# Side-chain preferences at an antibody interface with a bacterial HIT family protein

## The starting interface

The starting design was an antibody Fv that held its target, a bacterial HIT family protein, mainly through heavy-chain CDR-H2 and CDR-H3 and light-chain CDR-L3. No binding was measured: all structures and outcomes described here are computational predictions.

Target sequence: MSSCDLCEAAPITKRHYEDDLCWIADCEICLVPMVVWRVHDPLPPDEIKAILHQLLAAVADPILGEGGWKVDDNMRNIPDHYHAHARPPHFWLR

Starting design: VH: QVQLQQSGAELARPGASVKLSCKASGYTYTDYEDNWVKQRTGQGLEWIGEINLETDIDYYNEKFKGKATLTADKSSSTAYMQLSSLTSEDSAVYFCTRSLAFAEDPSEKRLYWGQGTLVTVSA VL: QAVVTQESALTTSPGETVTLTCRSSTGDKSVLPKTNWVQEKPDHLFTGLIGGTSHRFPGVPARFSGSLIGDKAALTITGAQTEDEAIYFCALIHNNDLVFGGGTKLTVL

Structure prediction before any mutation:
Amino acid sequence: MSSCDLCEAAPITKRHYEDDLCWIADCEICLVPMVVWRVHDPLPPDEIKAILHQLLAAVADPILGEGGWKVDDNMRNIPDHYHAHARPPHFWLR
Amino acid sequence: QVQLQQSGAELARPGASVKLSCKASGYTYTDYEDNWVKQRTGQGLEWIGEINLETDIDYYNEKFKGKATLTADKSSSTAYMQLSSLTSEDSAVYFCTRSLAFAEDPSEKRLYWGQGTLVTVSA
Amino acid sequence: QAVVTQESALTTSPGETVTLTCRSSTGDKSVLPKTNWVQEKPDHLFTGLIGGTSHRFPGVPARFSGSLIGDKAALTITGAQTEDEAIYFCALIHNNDLVFGGGTKLTVL
């Protein structure tokens, strides 16, 4: 039986938002907002990806400042389940 | 042991462009942030901008937008900074710095500095 | 237009404890937890010392420590040595910009 950490993720950090499409919480490792698509698939359709990024912005802009972050959807250790971080500069200093 | 090797000194005329490089050795991991810092003779330090070698995500100090352009080649662990439309104000030593973009353990955080590249702009 | 303020110069002696300080001109304490310290020795030899206010980078001598004191970040050298004579810069993250102080020239006599 296979499992996906993002499919089964407990709310270890505060969830800022959730609906049937996605959930948004702070990344456990890097502590910035992260949007997670509820579908276990690495490649959302462009329309869906745009919606996920808009929802992420609604959460990230109050926290990180408008214009102060960019979408980082390099999926690093979880390449089979789409997720994206709101990544600010100077992460190494934090 | 990680080392940053910057390209050699540049002598340029006003209005020209130069492209500086910063190559890391001693590791193969590419999820690093490269930052560029300017130091004019006898002056403090100014942050220019940042680029992530893995994702190409970049940020600029507003003062340097239009002056500096950052690029990266992750296959060679090399970051580049192009300075355009050079003036005497651009004469300085330019440093690259490099650190992990992600660090699960604070004790794994490191900040590497290159040796600097002197840029001289003279008529 | 943030300014990061440091002492311009300090003098100490071998074996003494010296503290360098760093603050934002705006007085905003929220930037202080992300303070970084860098050492410059002659011929542009830069070494990262401390990140995140108090995290000493690997290889940095234990005599270097970072802390917060009131509205300032502090770099303390406990038992200064002659090789600690250098210029010390702090850096703060202000509106996502990395802003350096003017540097403190430390003399060890």

Residues are numbered sequentially along each chain, not by an antibody numbering scheme. CDR-H2 lay across the target strand bearing K70 and D72 and reached the loop prolines P88 and P89. CDR-L3 met target H90, L93 and R94, while CDR-H3 extended from target W92 to I29. Each candidate was made from, and compared with, the best design up to that point, called the reference.

## Around target W92 and R94

The first candidate carried heavy-chain S99->T, at a CDR-H3 serine that rested against target W92. The substitution was predicted to be harmless but brought no gain, and it was not kept. Threonine made the same contact, suggesting that the site had room for an extra methyl group.

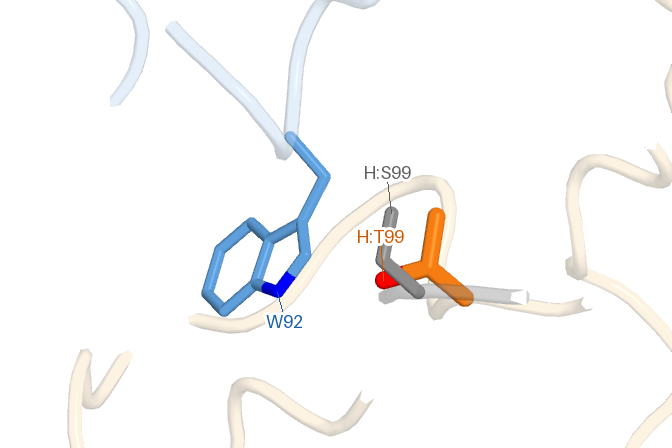
Heavy-chain S99->T beside target W92, with the old side chain in gray, the new one in orange and target residues in blue. In every panel, a dashed line is a polar contact in that particular model; some don't hold up in repeat predictions, and the text doesn't count them.

Light-chain K34->R altered a CDR-L1 lysine whose positive charge lay close to that of target R94. Predicted affinity was essentially unchanged, and the reference stood. Arginine preserved the pairing of like charges, so any repulsion presumably remained. Nearby, light-chain N96 no longer leaned on target G68.

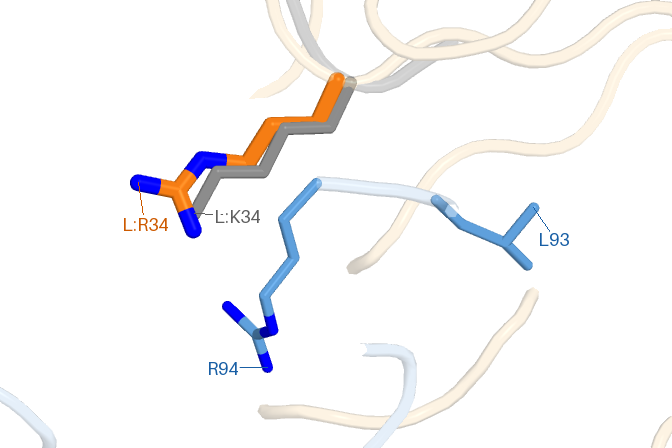
Light-chain K34->R with target L93 and R94.

## The K70 strand and the surrounding loops

Heavy-chain I57->K replaced a CDR-H2 isoleucine lying against target K70 and D72. This candidate underperformed in silico and was dropped. The lysine formed no salt bridge with D72 and touched only K70, a residue of its own charge. Although contacts appeared elsewhere, CDR-H2 lost its hold on target N74 and the hydrogen bond from heavy-chain Y59 to the K70 backbone. A charged side chain at this spot probably unsettled the loop.

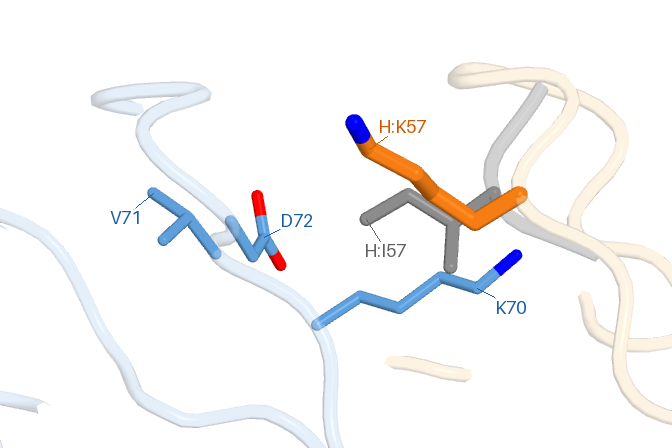
Heavy-chain I57->K with target K70, V71 and D72.

In CDR-H3, heavy-chain E104->D shortened an acidic residue that only grazed target I29. The candidate performed on a par with the reference in silico and was not adopted. The aspartate hydrogen-bonded to target N77, but heavy-chain E54 lost its bond to target N74, and the two changes may have cancelled.

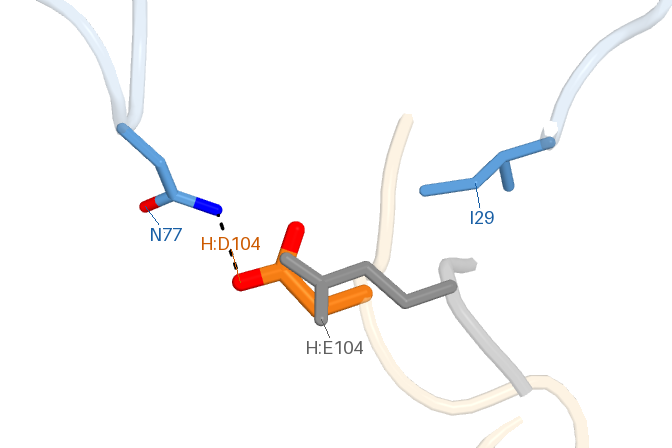
Heavy-chain E104->D with target I29 and N77, the old binder superimposed on the new pose.

Light-chain F57->Y added a hydroxyl to a CDR-L2 residue that had no persistent contact with the target. It was predicted to be neutral, and phenylalanine stayed. The tyrosine likewise found no lasting partner, which probably explains the lack of effect.

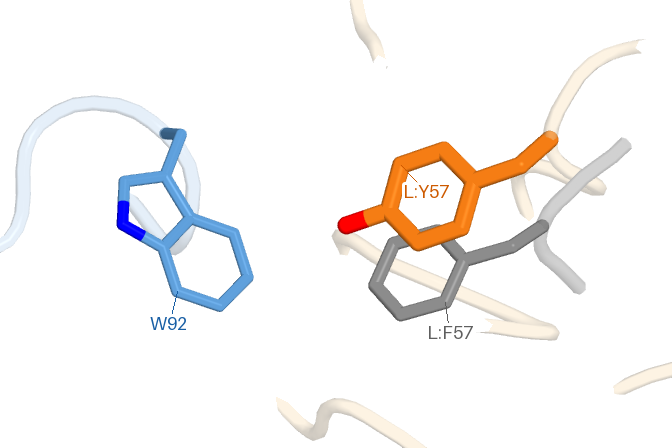
Light-chain F57->Y with target W92.

The next candidate combined heavy-chain Y59->D/light-chain N36->I. The Y59 ring lay against target W69, K70, P88 and P89, and the residue hydrogen-bonded to the backbone of K70 and R87; N36 touched target L93. Predicted affinity was far lower, and the pair was rejected. The binder could not be placed reliably, so no new contacts could be read. Exchanging a broad ring for a small charged group was a plausible cause, but the two substitutions could not be separated.

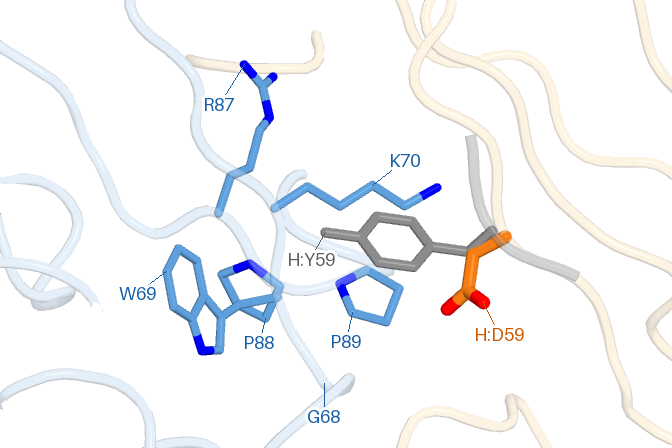
Heavy-chain Y59->D with target G68, W69, K70, R87, P88 and P89.

Heavy-chain Y59->D/light-chain N96->K paired the same substitution with one in CDR-L3. There, N96 sat against target G68 and P89 and hydrogen-bonded to the G68 backbone and, through its own backbone, to H90. This candidate also underperformed by a wide margin in silico and was discarded. Again no dependable pose emerged. Suspicion fell on the shared aspartate, although it was never tested alone and either partner might have contributed.

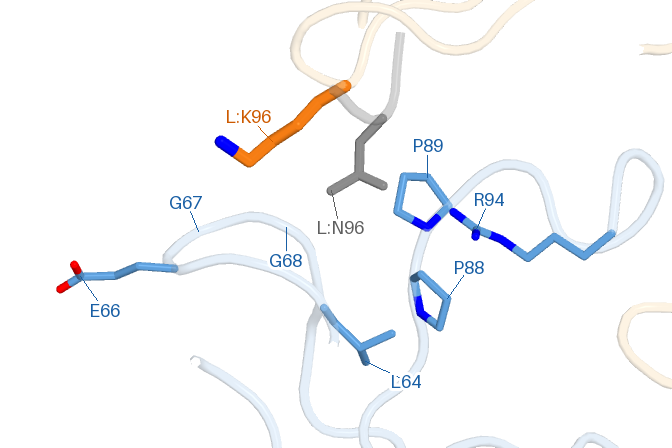
Light-chain N96->K with target L64, E66, G67, G68, P88, P89 and R94.

Heavy-chain I57->L returned to the isoleucine over target K70 and D72. The candidate outperformed the reference in silico and took its place. Leucine kept those contacts and also reached target R87. Heavy-chain F102 now touched target F91 and light-chain F57 touched W92, while the hydrogen bonds from heavy-chain Y59 to K70 and A101 to R87 disappeared. Together with the lysine result, this suggested that the position suited an uncharged aliphatic group, with leucine's more distal branch better placed among the target's charged side chains.

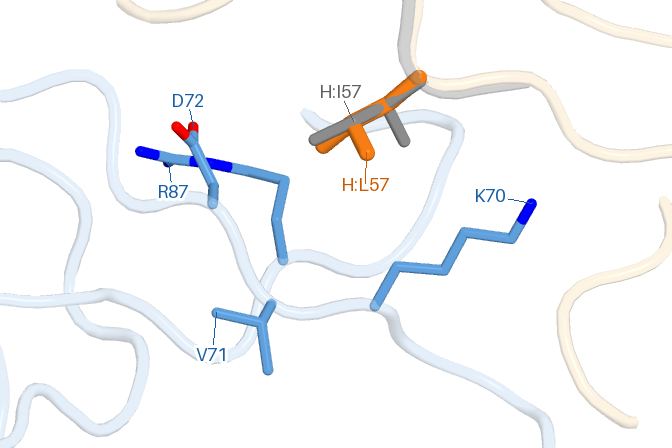
Heavy-chain I57->L with target K70, V71, D72 and R87.

## CDR-H3 and CDR-L3 against target H90 to R94

Heavy-chain S99->T/light-chain I93->V changed the serine beside target W92 and an isoleucine touching target H90, L93 and R94. Predicted affinity hardly moved, so neither was retained. Threonine still met W92, valine kept H90 and L93 but fell short of R94, and light-chain F57 drew away from W92. The lost contacts appeared to matter little.

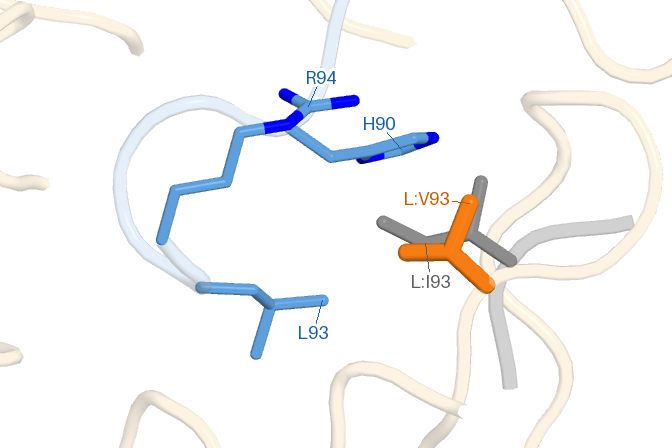
Light-chain I93->V with target H90, L93 and R94.

Heavy-chain S99->W/L111->Y enlarged two CDR-H3 residues that both bordered target W92. The pair was predicted to be harmful and was set aside. The tryptophan touched W92 and L93, whereas the tyrosine made no stable contact. Heavy-chain A101 and K109 engaged W92, but heavy-chain T55 and F102 and light-chain F57 lost their contacts with target N74, F91 and W92, respectively. The added bulk may have shifted the binder, though neither substitution could be blamed individually.

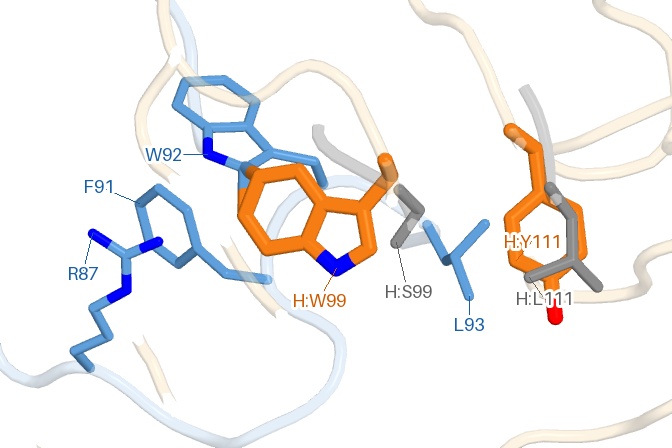
Heavy-chain S99->W/L111->Y with target R87, F91, W92 and L93.

In heavy-chain A101->Y/light-chain L98->Q, the original alanine only brushed target F91, while the leucine nestled against target H90 and L93. Predicted affinity fell sharply, and the reference was unchanged. Both new residues merely skimmed W92. Heavy-chain T55 and F102 again lost their contacts, and light-chain N96 lost a hydrogen bond to the target L64 backbone. Loss of the leucine's nonpolar surface, crowding by the tyrosine, or both could have been responsible.

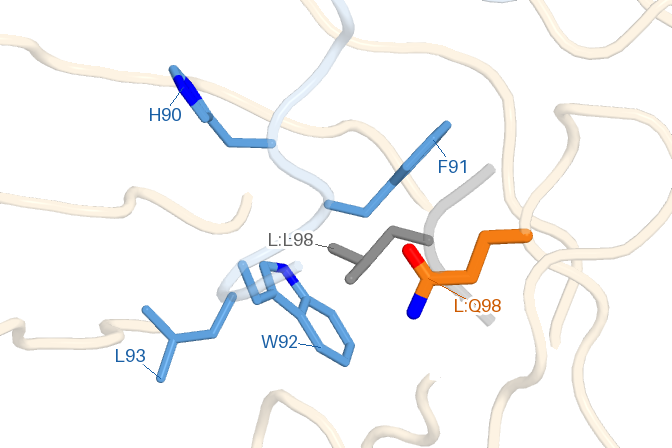
Light-chain L98->Q with target H90, F91, W92 and L93.

## The P88–P89 patch and its neighbours

Heavy-chain Y32->S/Y59->F altered two tyrosines. Y32, in CDR-H1, had no regular target partner, whereas Y59 in this reference touched target K70, P88 and P89 and hydrogen-bonded to the R87 backbone. Predicted affinity was higher, and the candidate became the reference. The serine made only glancing contact with target W92. Phenylalanine gave up the hydrogen bond but covered W69 as well as K70, P88 and P89. This comparison alone could not assign the gain to either substitution.

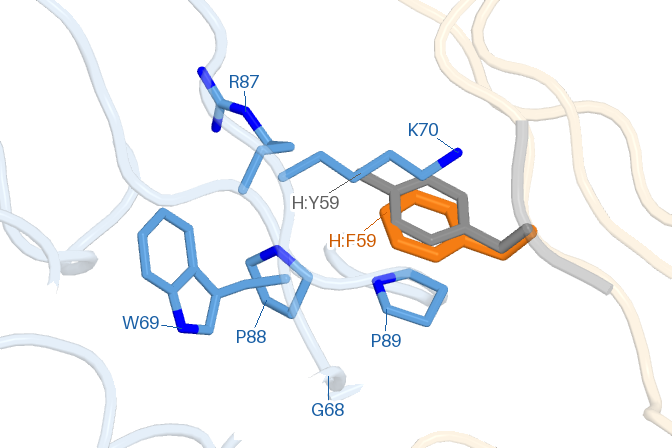
Heavy-chain Y59->F with target G68, W69, K70, R87, P88 and P89.

Heavy-chain F59->Y restored the hydroxyl to the ring on that patch while leaving S32 in place. The reversion was predicted to be harmful, so phenylalanine remained. Tyrosine touched the same residues and hydrogen-bonded to the K70 and R87 backbone, while light-chain N36 lost contact with target L93. This isolated a preference for phenylalanine, at least alongside S32. The added bonds did not explain it; perhaps they failed to repay the cost of stripping water from the hydroxyl.

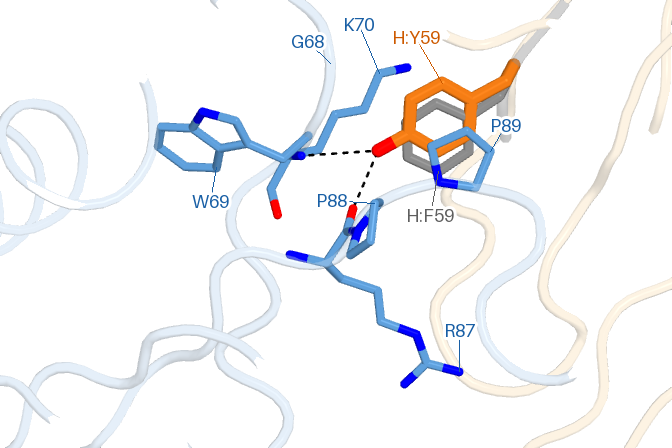
Heavy-chain F59->Y with target G68, W69, K70, R87, P88 and P89.

Light-chain N96->F/L98->S changed two CDR-L3 residues. N96 lay against target G68 and P89 and hydrogen-bonded to G68, H90 and R94, while L98 touched H90. The candidate underperformed in silico and was not carried forward. Phenylalanine rested on target G67, G68 and P89 without those hydrogen bonds, and serine had no sustained contact. Heavy-chain F102 gained a contact with target C30, and E33 lost one with F91. Losing either the polar network or the leucine could have accounted for the decline.

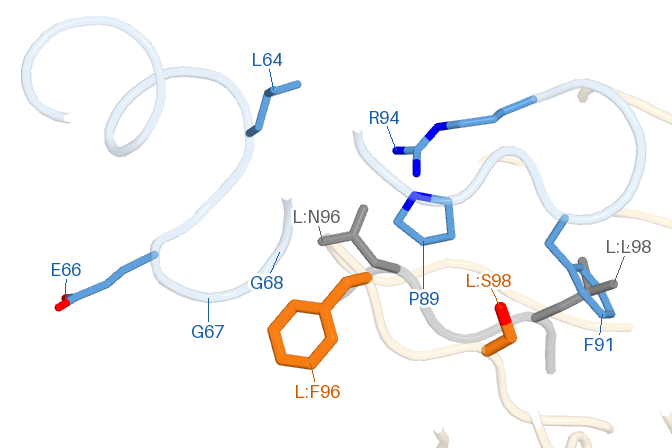
Light-chain N96->F/L98->S with target L64, E66, G67, G68, P89, F91 and R94.

Heavy-chain E33->D shortened a CDR-H1 glutamate that lay along target H90, F91 and W92 and hydrogen-bonded to the F91 and W92 backbone. Predicted affinity was about the same, and glutamate was kept. The aspartate instead formed a salt bridge with target R87, as did heavy-chain D31. One set of polar interactions had apparently compensated for another.

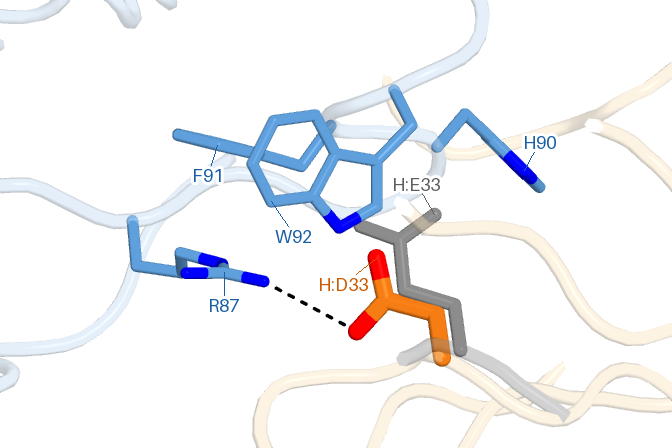
Heavy-chain E33->D with target R87, H90, F91 and W92.

## The resulting design and the target's preferences

The best design overall carried heavy-chain Y32->S/I57->L/Y59->F and an unchanged light chain. It far outperformed the starting design in silico, although its interface was predicted with only moderate confidence.

Final design: VH: QVQLQQSGAELARPGASVKLSCKASGYTYTDSEDNWVKQRTGQGLEWIGEINLETDLDFYNEKFKGKATLTADKSSSTAYMQLSSLTSEDSAVYFCTRSLAFAEDPSEKRLYWGQGTLVTVSA VL: QAVVTQESALTTSPGETVTLTCRSSTGDKSVLPKTNWVQEKPDHLFTGLIGGTSHRFPGVPARFSGSLIGDKAALTITGAQTEDEAIYFCALIHNNDLVFGGGTKLTVL

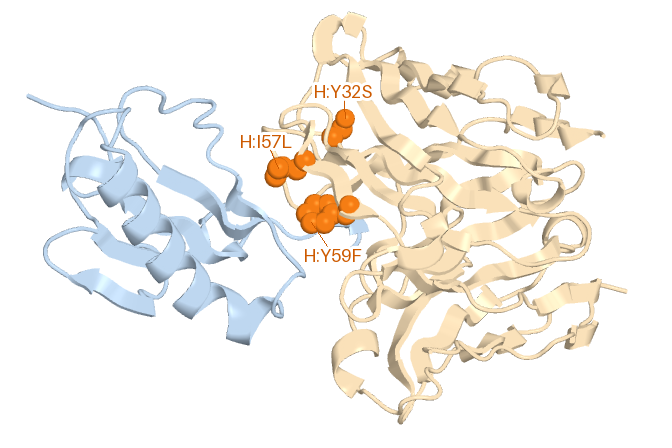
The whole final complex, with the target in pale blue, the binder in pale orange and the side chains that differ from the start as orange spheres.

The predictions favored nonpolar side chains in CDR-H2: leucine at heavy-chain 57, over target K70, D72 and R87, and phenylalanine at heavy-chain 59, over W69, K70, P88 and P89. Around them, heavy-chain D31 and D58 formed salt bridges with target R76 and K70, and E50 and E54 hydrogen-bonded to H90 and N74, although these binder positions were never varied. Either acid served at heavy-chain 33.

Near target H90 to R94, the predictions favored keeping a small residue at heavy-chain 99, an aliphatic one at light-chain 93, the hydrogen-bonding asparagine at light-chain 96 and the leucine at light-chain 98. The case for the last two rested on paired substitutions, as did the cautions against aspartate at heavy-chain 59, large aromatic residues at heavy-chain 99, 101 and 111, and polar replacements at light-chain 98. The clearest things to avoid were lysine at heavy-chain 57 and a hydroxyl on the ring at heavy-chain 59, where extra hydrogen bonds came with lower predicted affinity.